Substitutions in an antibody Fv modelled against a PH domain-containing protein

The target was a PH domain-containing protein, represented by a sequence that may be a single domain of it. The site was mostly helical, taking in the N-terminal region, a central stretch with short loops and a later helix.

Target sequence: MTEQDREKWMARFQVRLAMQPGVDRTVVLRAVKDVAGHCAVTGEHPRAAFGDPDAYAVRAAARLVPADRAARAERHGKVRDAIDSVRKKAGDLSGL

Starting Fv: VH: QVQLVQSGAEVKKPGASVKVSCKASGYTFLSYAIHWVRQAPGQGLEWMGNILPRLNVQNYAEKFKNRVTMTRDTSISTAYMELSRLRSDDTAVYYCARNRAGIGFAYWGQGTLVTVSS VL: DIVMTQSPLSLPVTPGEPASISCRSSQNLDDDYGNNSLEWYLQKPGQSPQLLIYKVSNRFSGVPDRFSGSGSGTDFTLKISRVEAEDVGVYYCFQSLDIPLTFGQGTKVEIK

Predicted starting complex, target first:
């Protein structure tokens, strides 16, 4: 209850961030942690520290999506290798 | 003890740029925003913008958005404010300031006079 | 932008007498804590600004108790119960709720 206007800023921010190209749950969680961490230490209202939530959502996505995209590409290669291994084993067993 | 120590006075010609530094000590530099406030001679205080050092996030007052750049160097706990395409009405004392958690701007630099004249 | 309007802009005072400065914001400054983001600063001649009052009525450390702040919503007052010579300077109200952060025009307090 005491955090209601701060909560409104955060809720709006998350919605607008999720709408940005390339944003997934990992990006949203990281962005929320960054905002909440700063405000917890400083006592600043998120609007006073980060500005309008819609505008900041655009800027946060621009910063965080490239980093997540690089990490995702690395994980994607590892998952593809694992899937290819499973498919090969499944093909080998299908003649039973 | 928290201290903010600014670079010395500057004299510039119209059209030039100026970069003012603010060296922080006595606290965890990454944890607090640095705000920049200016004051033209005989005039009031004017907030220009802030920088959040951990995230490298800036917010600029619209008046300055196209001419101001706020940066930091975390290795030397220093914030910078650069103002470009200087005009004579940019003559002012420029301050850096930091809030005290849950309070207000308890910590101010000593100010940097920037004079813009032909 | 939240506009902060002070009155008077010039306040000549007699030492030992009370002084009062009004500040009005164009928007409600209450935050989601139930606190109001209104602050008062004093800039003495030749010095950096110094914080006097935060959250409308809380005196910052070391500020004499002759300074008091009051108000709510959009209307605020700084009072000095008994003005001293060291109180001369320019007083600013300030809102720390929303970017751009904004000061009032300043009230110059001087001994007459």
């Amino acid at each position: 209850m005491t955090e209601q206007d701060r909560e409104k800023w955060m809720a709006r921010f998350q919605v607008r961030l999720a709408m940005q190209p390339g944003v997934d749950r990992t990006v949203v969680l990281r962005a929320v942690k960054d905002v909440a961490g700063h405000c917890a230490v400083t006592g600043e209202h998120p609007r006073a520290a980060f500005g309008d939530p819609d505008a900041y959502a655009v800027r946060a996505a621009a910063r965080l999506v490239p980093a997540d995209r690089a990490a995702r590409a690395e994980r994607h290669g590892k998952v593809r290798d694992a899937i290819d291994s499973v498919r090969k084993k499944a093909g080998d067993l299908s003649g039973l | 003890q928290v201290q903010l120590v600014q670079s010395g006075a500057e004299v510039k010609k119209p059209g030039a740029s100026v970069k003012v530094s603010c060296k922080a000590s006595g606290y965890t530099f990454l944890s607090y925003a640095i705000h920049w406030v200016r004051q033209a001679p005989g005039q009031g205080l004017e907030w220009m913008g802030n920088i959040l050092p951990r995230l490298n996030v800036q917010n600029y007052a619209e008046k300055f958005k196209n001419r101001v750049t706020m940066t930091r160097d975390t290795s030397i706990s220093t914030a910078y404010m650069e103002l470009s395409r200087l005009r004579s009405d940019d003559t002012a004392v420029y301050y850096c300031a930091r809030n005290r958690a849950g309070i207000g701007f308890a910590y101010w630099g000593q100010g940097t006079l920037v004079t813009v004249s032909s | 932008d939240i506009v902060m309007t002070q009155s008077p802009l010039s306040l000549p005072v007699t030492p030992g007498e009370p002084a009062s400065i009004s500040c009005r914001s164009s928007q409600n400054l209450d935050d989601d804590y139930g606190n109001n983001s209104l602050e008062w600063y004093l800039q003495k001649p030749g010095q950096s600004p110094q914080l006097l009052i935060y959250k409308v009525s809380n005196r910052f450390s070391g500020v004499p108790d002759r300074f008091s702040g009051s108000g709510s919503g959009t209307d605020f007052t700084l009072k000095i119960s008994r003005v001293e010579a060291e109180d001369v300077g320019v007083y600013y109200c300030f809102q720390s709720l929303d970017i751009p952060l904004t000061f009032g025009q300043g009230t110059k307090v001087e001994i007459k």

All structures and binding effects described here were predicted by computation, and none was measured. Numbering runs sequentially along each chain. Antibody residues carry the prefix VH or VL, and unprefixed residues belong to the target. Each variant was built on, and compared with, the best design so far, called the current lead.

The first variant combined VH Y32→F, VL S37→W and VL I99→Q. The tyrosine in CDR-H1 had packed against V41 and T42, the serine in CDR-L1 had no stable contact, and the isoleucine in CDR-L3 lay against A48 and G51. Predicted binding improved, and this became the current lead. Phenylalanine kept the tyrosine's contacts, tryptophan reached M1, E44 and H45, and glutamine added a hydrogen bond to the A48 backbone. The added surface and the new bond may both have helped.

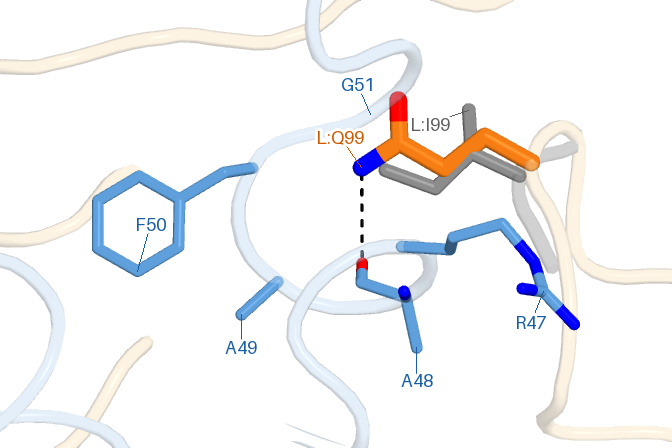
VL I99→Q beside target residues R47 to G51, with the old side chain gray, the new one orange and the target blue. The close-ups each come from a single predicted structure, whose polar contacts are dashed; the description keeps to bonds found in a majority of the models.

VH L55→R, VL D32→W and VL D98→L replaced a CDR-H2 leucine resting on D34 and F50, an aspartate salt-bridged to K8, and an aspartate touching R47. Predicted binding was greatly reduced. No reliable pose emerged, so the cause was unclear, although removing two acids near basic target residues may have contributed.

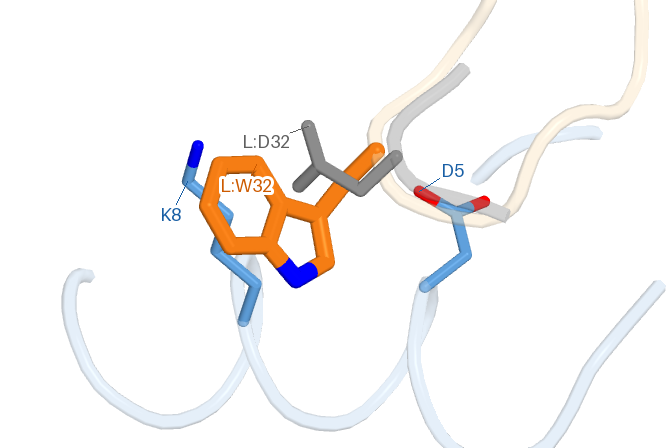
VL D32→W with target D5 and K8.

VL Y33→E changed a CDR-L1 tyrosine that packed against Q4 and hydrogen-bonded to its backbone. This improved predicted binding and was carried forward. The glutamate formed a salt bridge with R6, suggesting that a complementary charge was worth more here than an aromatic ring.

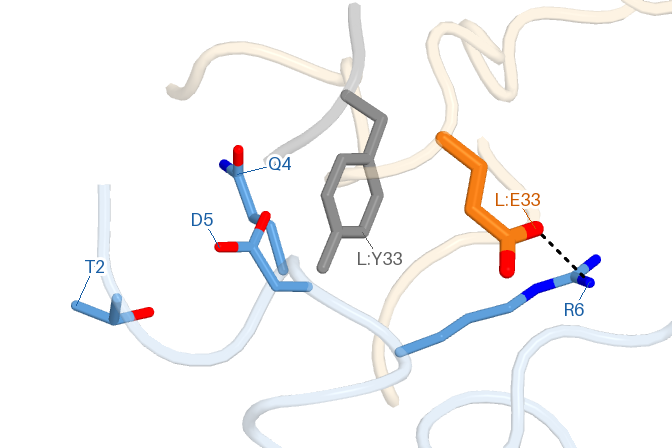
VL Y33→E with target T2, Q4, D5 and R6.

In CDR-H3, VH N99→Q lengthened an amide that bonded to the T42 backbone and touched E44. Predicted binding was reduced. Glutamine retained both interactions and also packed against T42, so the contacts did not explain the loss.

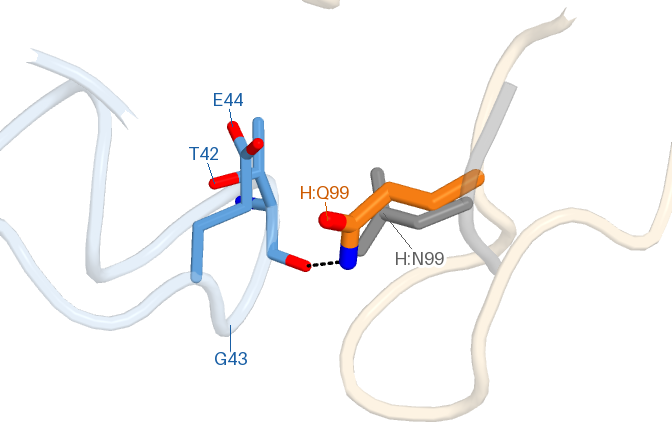
VH N99→Q with target T42, G43 and E44.

VH N50→V was paired with VL L97→S. The asparagine had bonded to the A49 backbone, while the leucine packed against H45 and shared a main-chain hydrogen bond with A48. A large reduction in predicted binding followed, and the complex could not be modelled with confidence. Valine lacks a hydrogen-bonding side chain and serine offers little packing surface, so either could have been responsible.

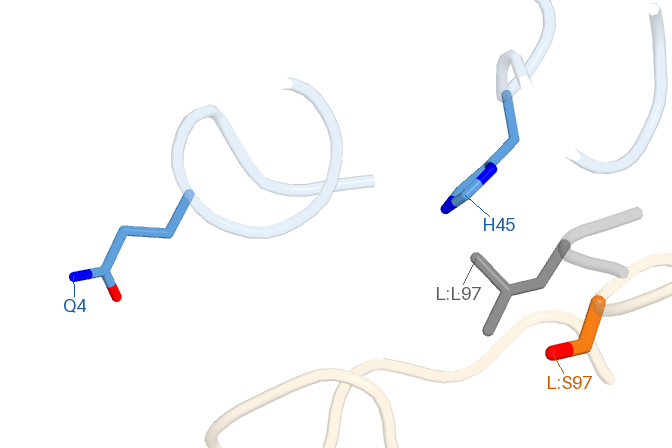
VL L97→S with target Q4 and H45.

VL D30→L and VL D31→Y altered two CDR-L1 aspartates, the first without a lasting contact and the second only grazing Q4, D5 and H45. Predicted binding was essentially unchanged, and the current lead stayed. Tyrosine packed against D5 and H45 and VL D32 gained a salt bridge with R6, apparently for no net benefit.

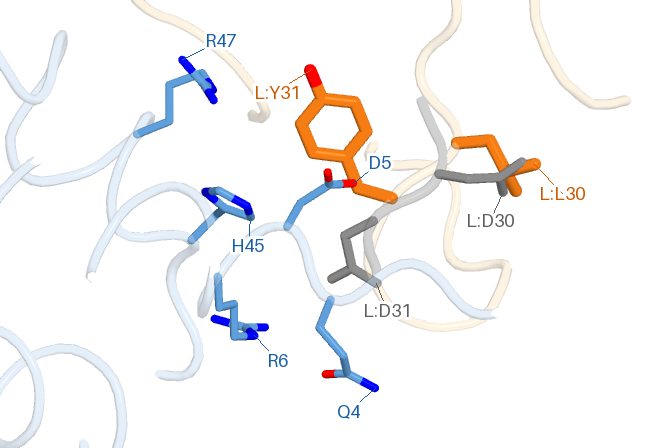
VL D30→L and VL D31→Y with target Q4, D5, R6, H45 and R47.

VH L55→Q and VH N59→V both lay in CDR-H2. The leucine had covered D34 and F50, and the asparagine had packed against F50 while hydrogen-bonding to R59 and the A49 backbone. Predicted binding was sharply reduced. The pose shifted, valine made only faint contacts, and VH L52 left H38. A new bond from glutamine to D34 evidently did not compensate.

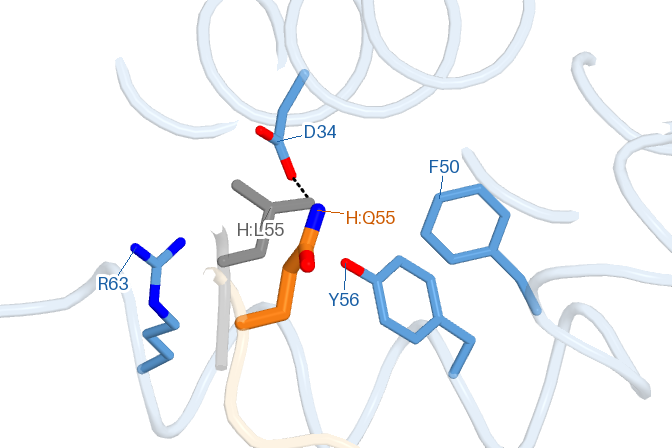
VH L55→Q with target D34, F50, Y56 and R63.

Another variant joined VH L55→F to VL E33→Y and VL W37→G, replacing the leucine on D34 and F50, the glutamate paired with R6 and the tryptophan on E44 and H45. It reduced predicted binding. Phenylalanine additionally reached H38 and R63, but tyrosine merely brushed T2 and glycine made no stable contact. The VL losses probably outweighed any gain in VH.

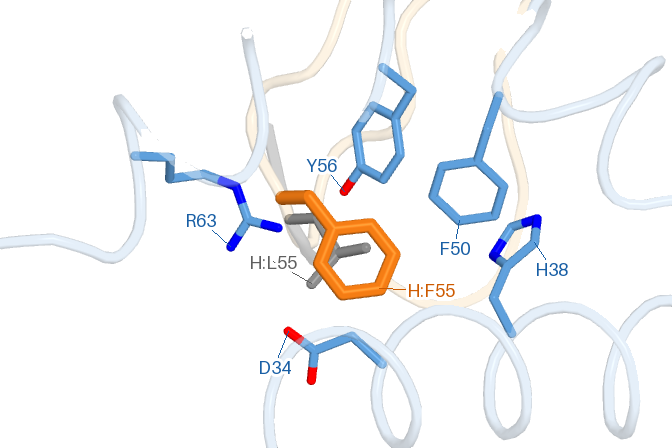
VH L55→F with target D34, H38, F50, Y56 and R63.

VL D32→H, VL S96→I and VL D98→N were made together. The first aspartate had bonded along D5 to E7, close to two like charges, the serine scarcely met H45 and A48, and the second aspartate formed a salt bridge with R47. Predicted binding remained about the same, and the substitutions were not kept. Histidine and isoleucine made little contact, while asparagine hydrogen-bonded to R47. Relief of charge repulsion and new backbone bonds from VL E33 and VL Q99 may have offset the losses.

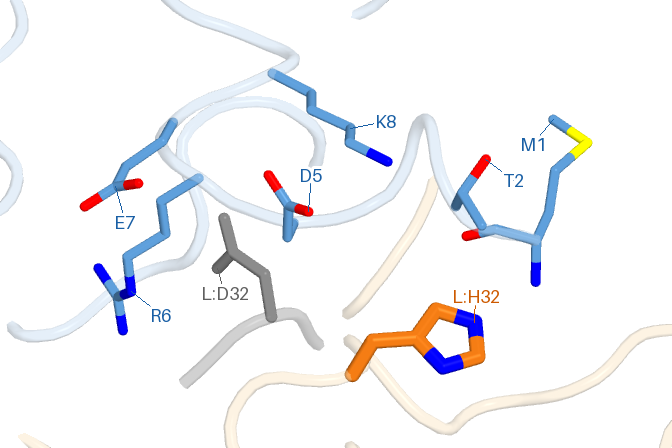
VL D32→H with target M1, T2 and D5 to K8.

VH Q58→L changed a CDR-H2 residue that bonded to R59 through its main chain. The result was reduced predicted binding. That bond survived and VH V57 gained contact with F50, leaving the decline unexplained by the interface.

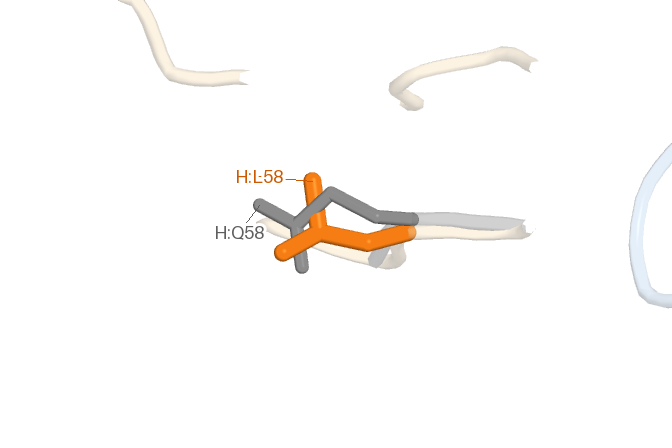
VH Q58→L, with no target residue near enough to be drawn.

VH F32→S removed the ring lying against V41 and T42, and predicted binding was reduced. Serine hardly reached T42, and VH N99 exchanged its bond to the T42 backbone for one to E44. Despite new contacts nearby, this patch appeared to need a large packing surface.

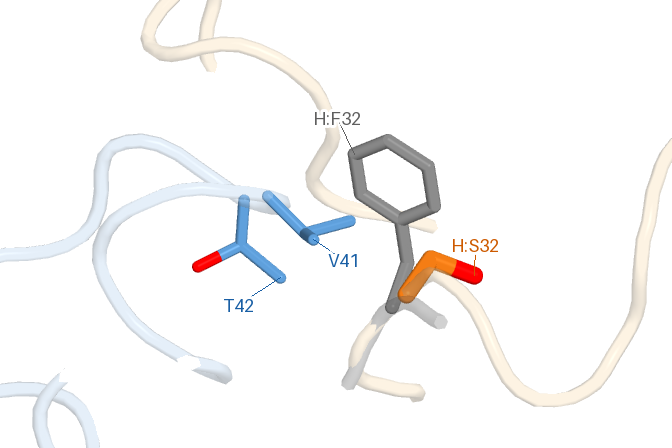
VH F32→S with target V41 and T42.

VH F32→P replaced the same ring, while VL D32→E extended the aspartate bonded along D5 to E7. This pair reduced predicted binding. Glutamate formed a salt bridge with K8 but lost the earlier hydrogen bonds, and proline only skimmed H38 and T42, consistent with the cost of losing the aromatic ring.

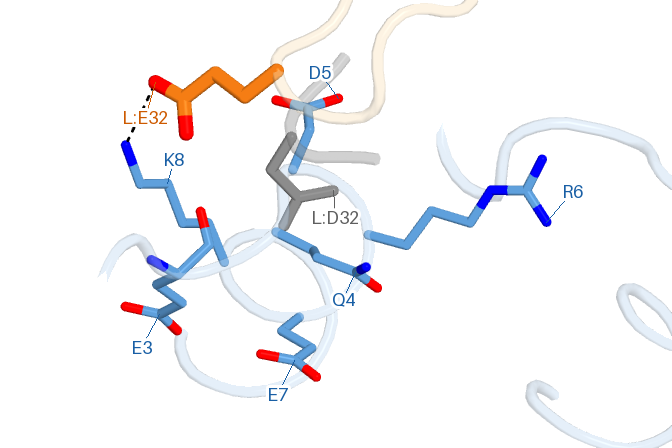
VL D32→E with target residues E3 to K8.

VH N59→V was then made alone, replacing the amide that linked R59 and the A49 backbone beside F50. Predicted binding was greatly reduced. Valine still packed against F50, but both hydrogen bonds disappeared, as did the main-chain bond between VL L97 and A48. The polar links therefore seemed essential, and their loss could account for much of the earlier result with VH L55→Q.

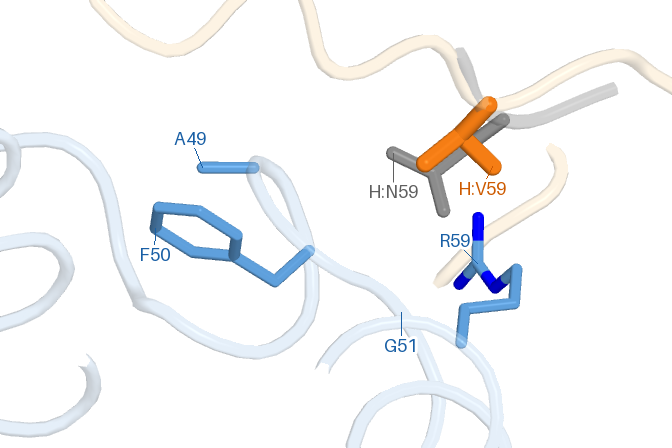
VH N59→V with target A49, F50, G51 and R59.

VH L55→E, at the contact with D34 and F50, was combined with VH N99→Q, at the contact with T42 and E44. The reduction in predicted binding was large, and no dependable pose was found. Since the glutamine alone had cost less, placing a carboxylate near D34 probably added to the penalty.

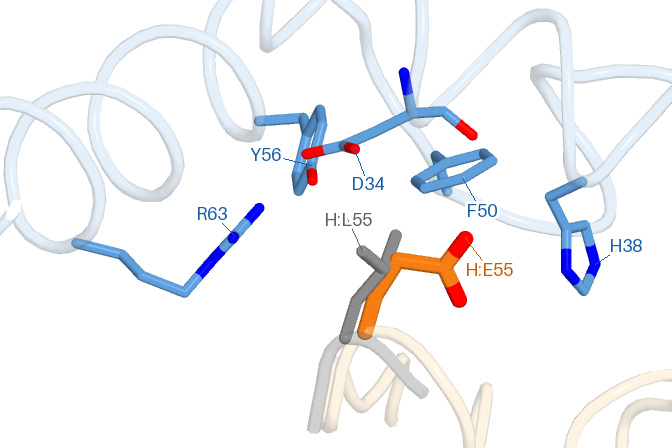
VH L55→E, laid onto the earlier design's pose, with target D34, H38, F50, Y56 and R63.

VH G102→S added a side chain where CDR-H3 shared a main-chain hydrogen bond with T42. Predicted binding was reduced. The bond persisted, so the contacts offered no explanation, though glycine may better suit the loop's conformation.

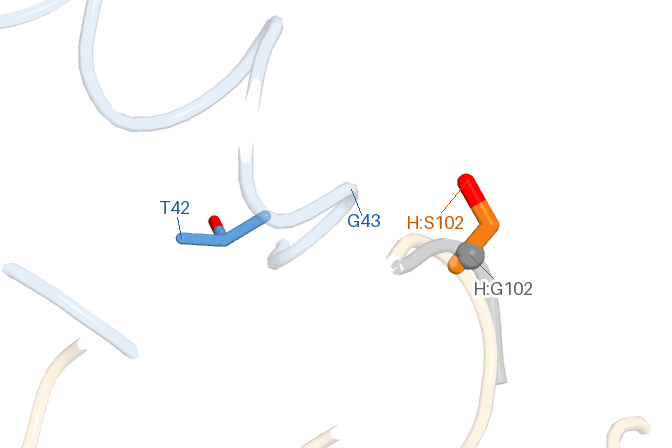
VH G102→S with target T42 and G43.

VH L52→P and VH P53→I moved a proline one place along CDR-H2. The leucine had packed against H38 and F50, while the original proline had no stable contact. Predicted binding improved, giving a new current lead. The new proline touched only F50 and the isoleucine made no lasting contact, but VH R54 gained packing with D34, VH L55 reached V35, and the VH V57 backbone bonded to Y56. The benefit probably came from a reshaped loop that seated these neighbors better.

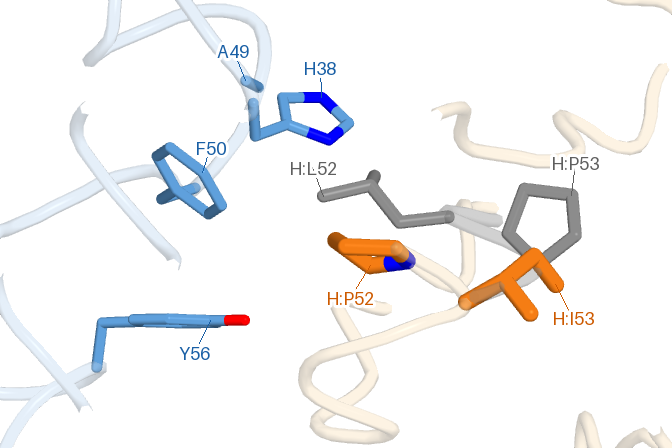
VH L52→P and VH P53→I with target H38, A49, F50 and Y56.

VH V57→I enlarged a residue packed against Y56, R59, A60 and R63, and VH A101→S altered one in slight contact with V41 and T42. Predicted binding was about unchanged, and neither was retained. Isoleucine reproduced the valine's contacts and serine bonded to the V41 backbone, a gain perhaps balanced by VL D32 loosening its hold on T2.

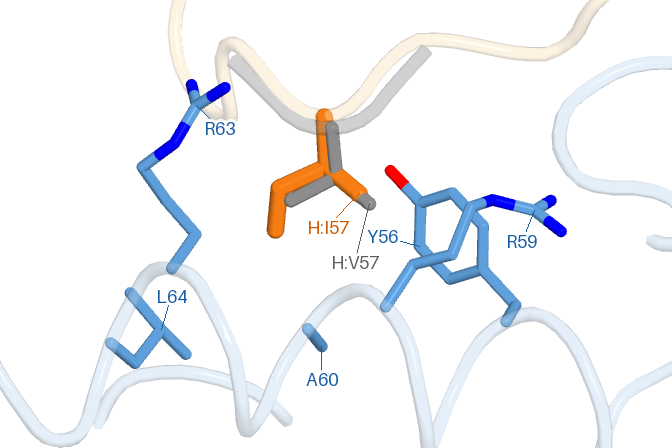
VH V57→I with target Y56, R59, A60, R63 and L64.

VL D31→S, VL D32→M and VL Q99→Y replaced an aspartate touching T2, another now bonded to the backbone of M1 to E3, and the glutamine bonded to the A48 and A49 backbones. Predicted binding was strongly reduced. Serine lost contact, methionine lay against D5, and tyrosine kept the A49 bond but not that to A48. VH H35 also lost its bond to E44, and VH N50 and VH N59 lost theirs to A49, suggesting that disruption had spread across the interface.

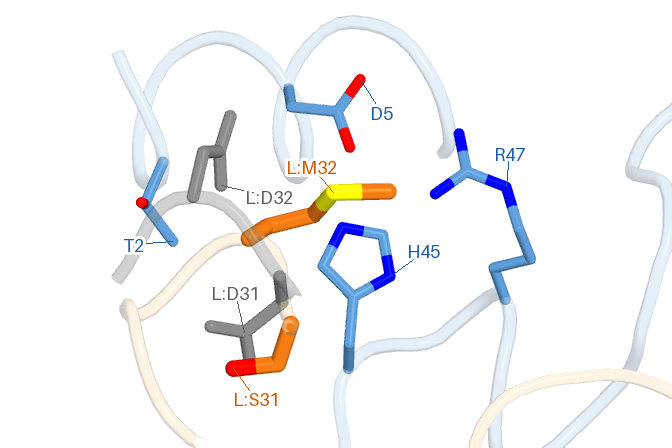
VL D31→S and VL D32→M, with the old binder laid onto the new pose, beside target T2, D5, H45 and R47.

The best design overall carried VH Y32→F, VH L52→P, VH P53→I, VL Y33→E, VL S37→W and VL I99→Q. Its interface was modelled with confidence, and its predicted binding was greatly improved over the starting Fv.

Final Fv: VH: QVQLVQSGAEVKKPGASVKVSCKASGYTFLSFAIHWVRQAPGQGLEWMGNIPIRLNVQNYAEKFKNRVTMTRDTSISTAYMELSRLRSDDTAVYYCARNRAGIGFAYWGQGTLVTVSS VL: DIVMTQSPLSLPVTPGEPASISCRSSQNLDDDEGNNWLEWYLQKPGQSPQLLIYKVSNRFSGVPDRFSGSGSGTDFTLKISRVEAEDVGVYYCFQSLDQPLTFGQGTKVEIK

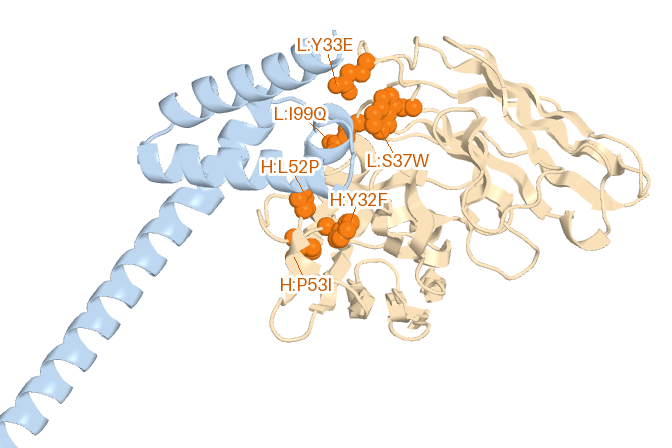
The whole final complex, with the target pale blue, the binder pale orange and side chains that differ from the start as orange spheres.

The predictions favored a binder that satisfied the target's exposed backbone at T42, A48 and A49. Asparagine at VH 59, linking A49 with R59, had the clearest support, and VH N99, VH G102 and VH Q58 were also preferred to the alternatives tried. An aromatic ring at VH 32 suited V41 and T42, and glutamate at VL 33 suited R6. Support for VL W37 over E44 and H45, amides at VH 50 and VL 99, leucines at VH 55 and VL 97, and proline at VH 52 came only from combined substitutions. The predictions argued against replacing the VH 59 amide with a nonpolar group, shrinking VH 32, enlarging VH 99 or VH 102 and, less certainly, placing a charge at VH 55.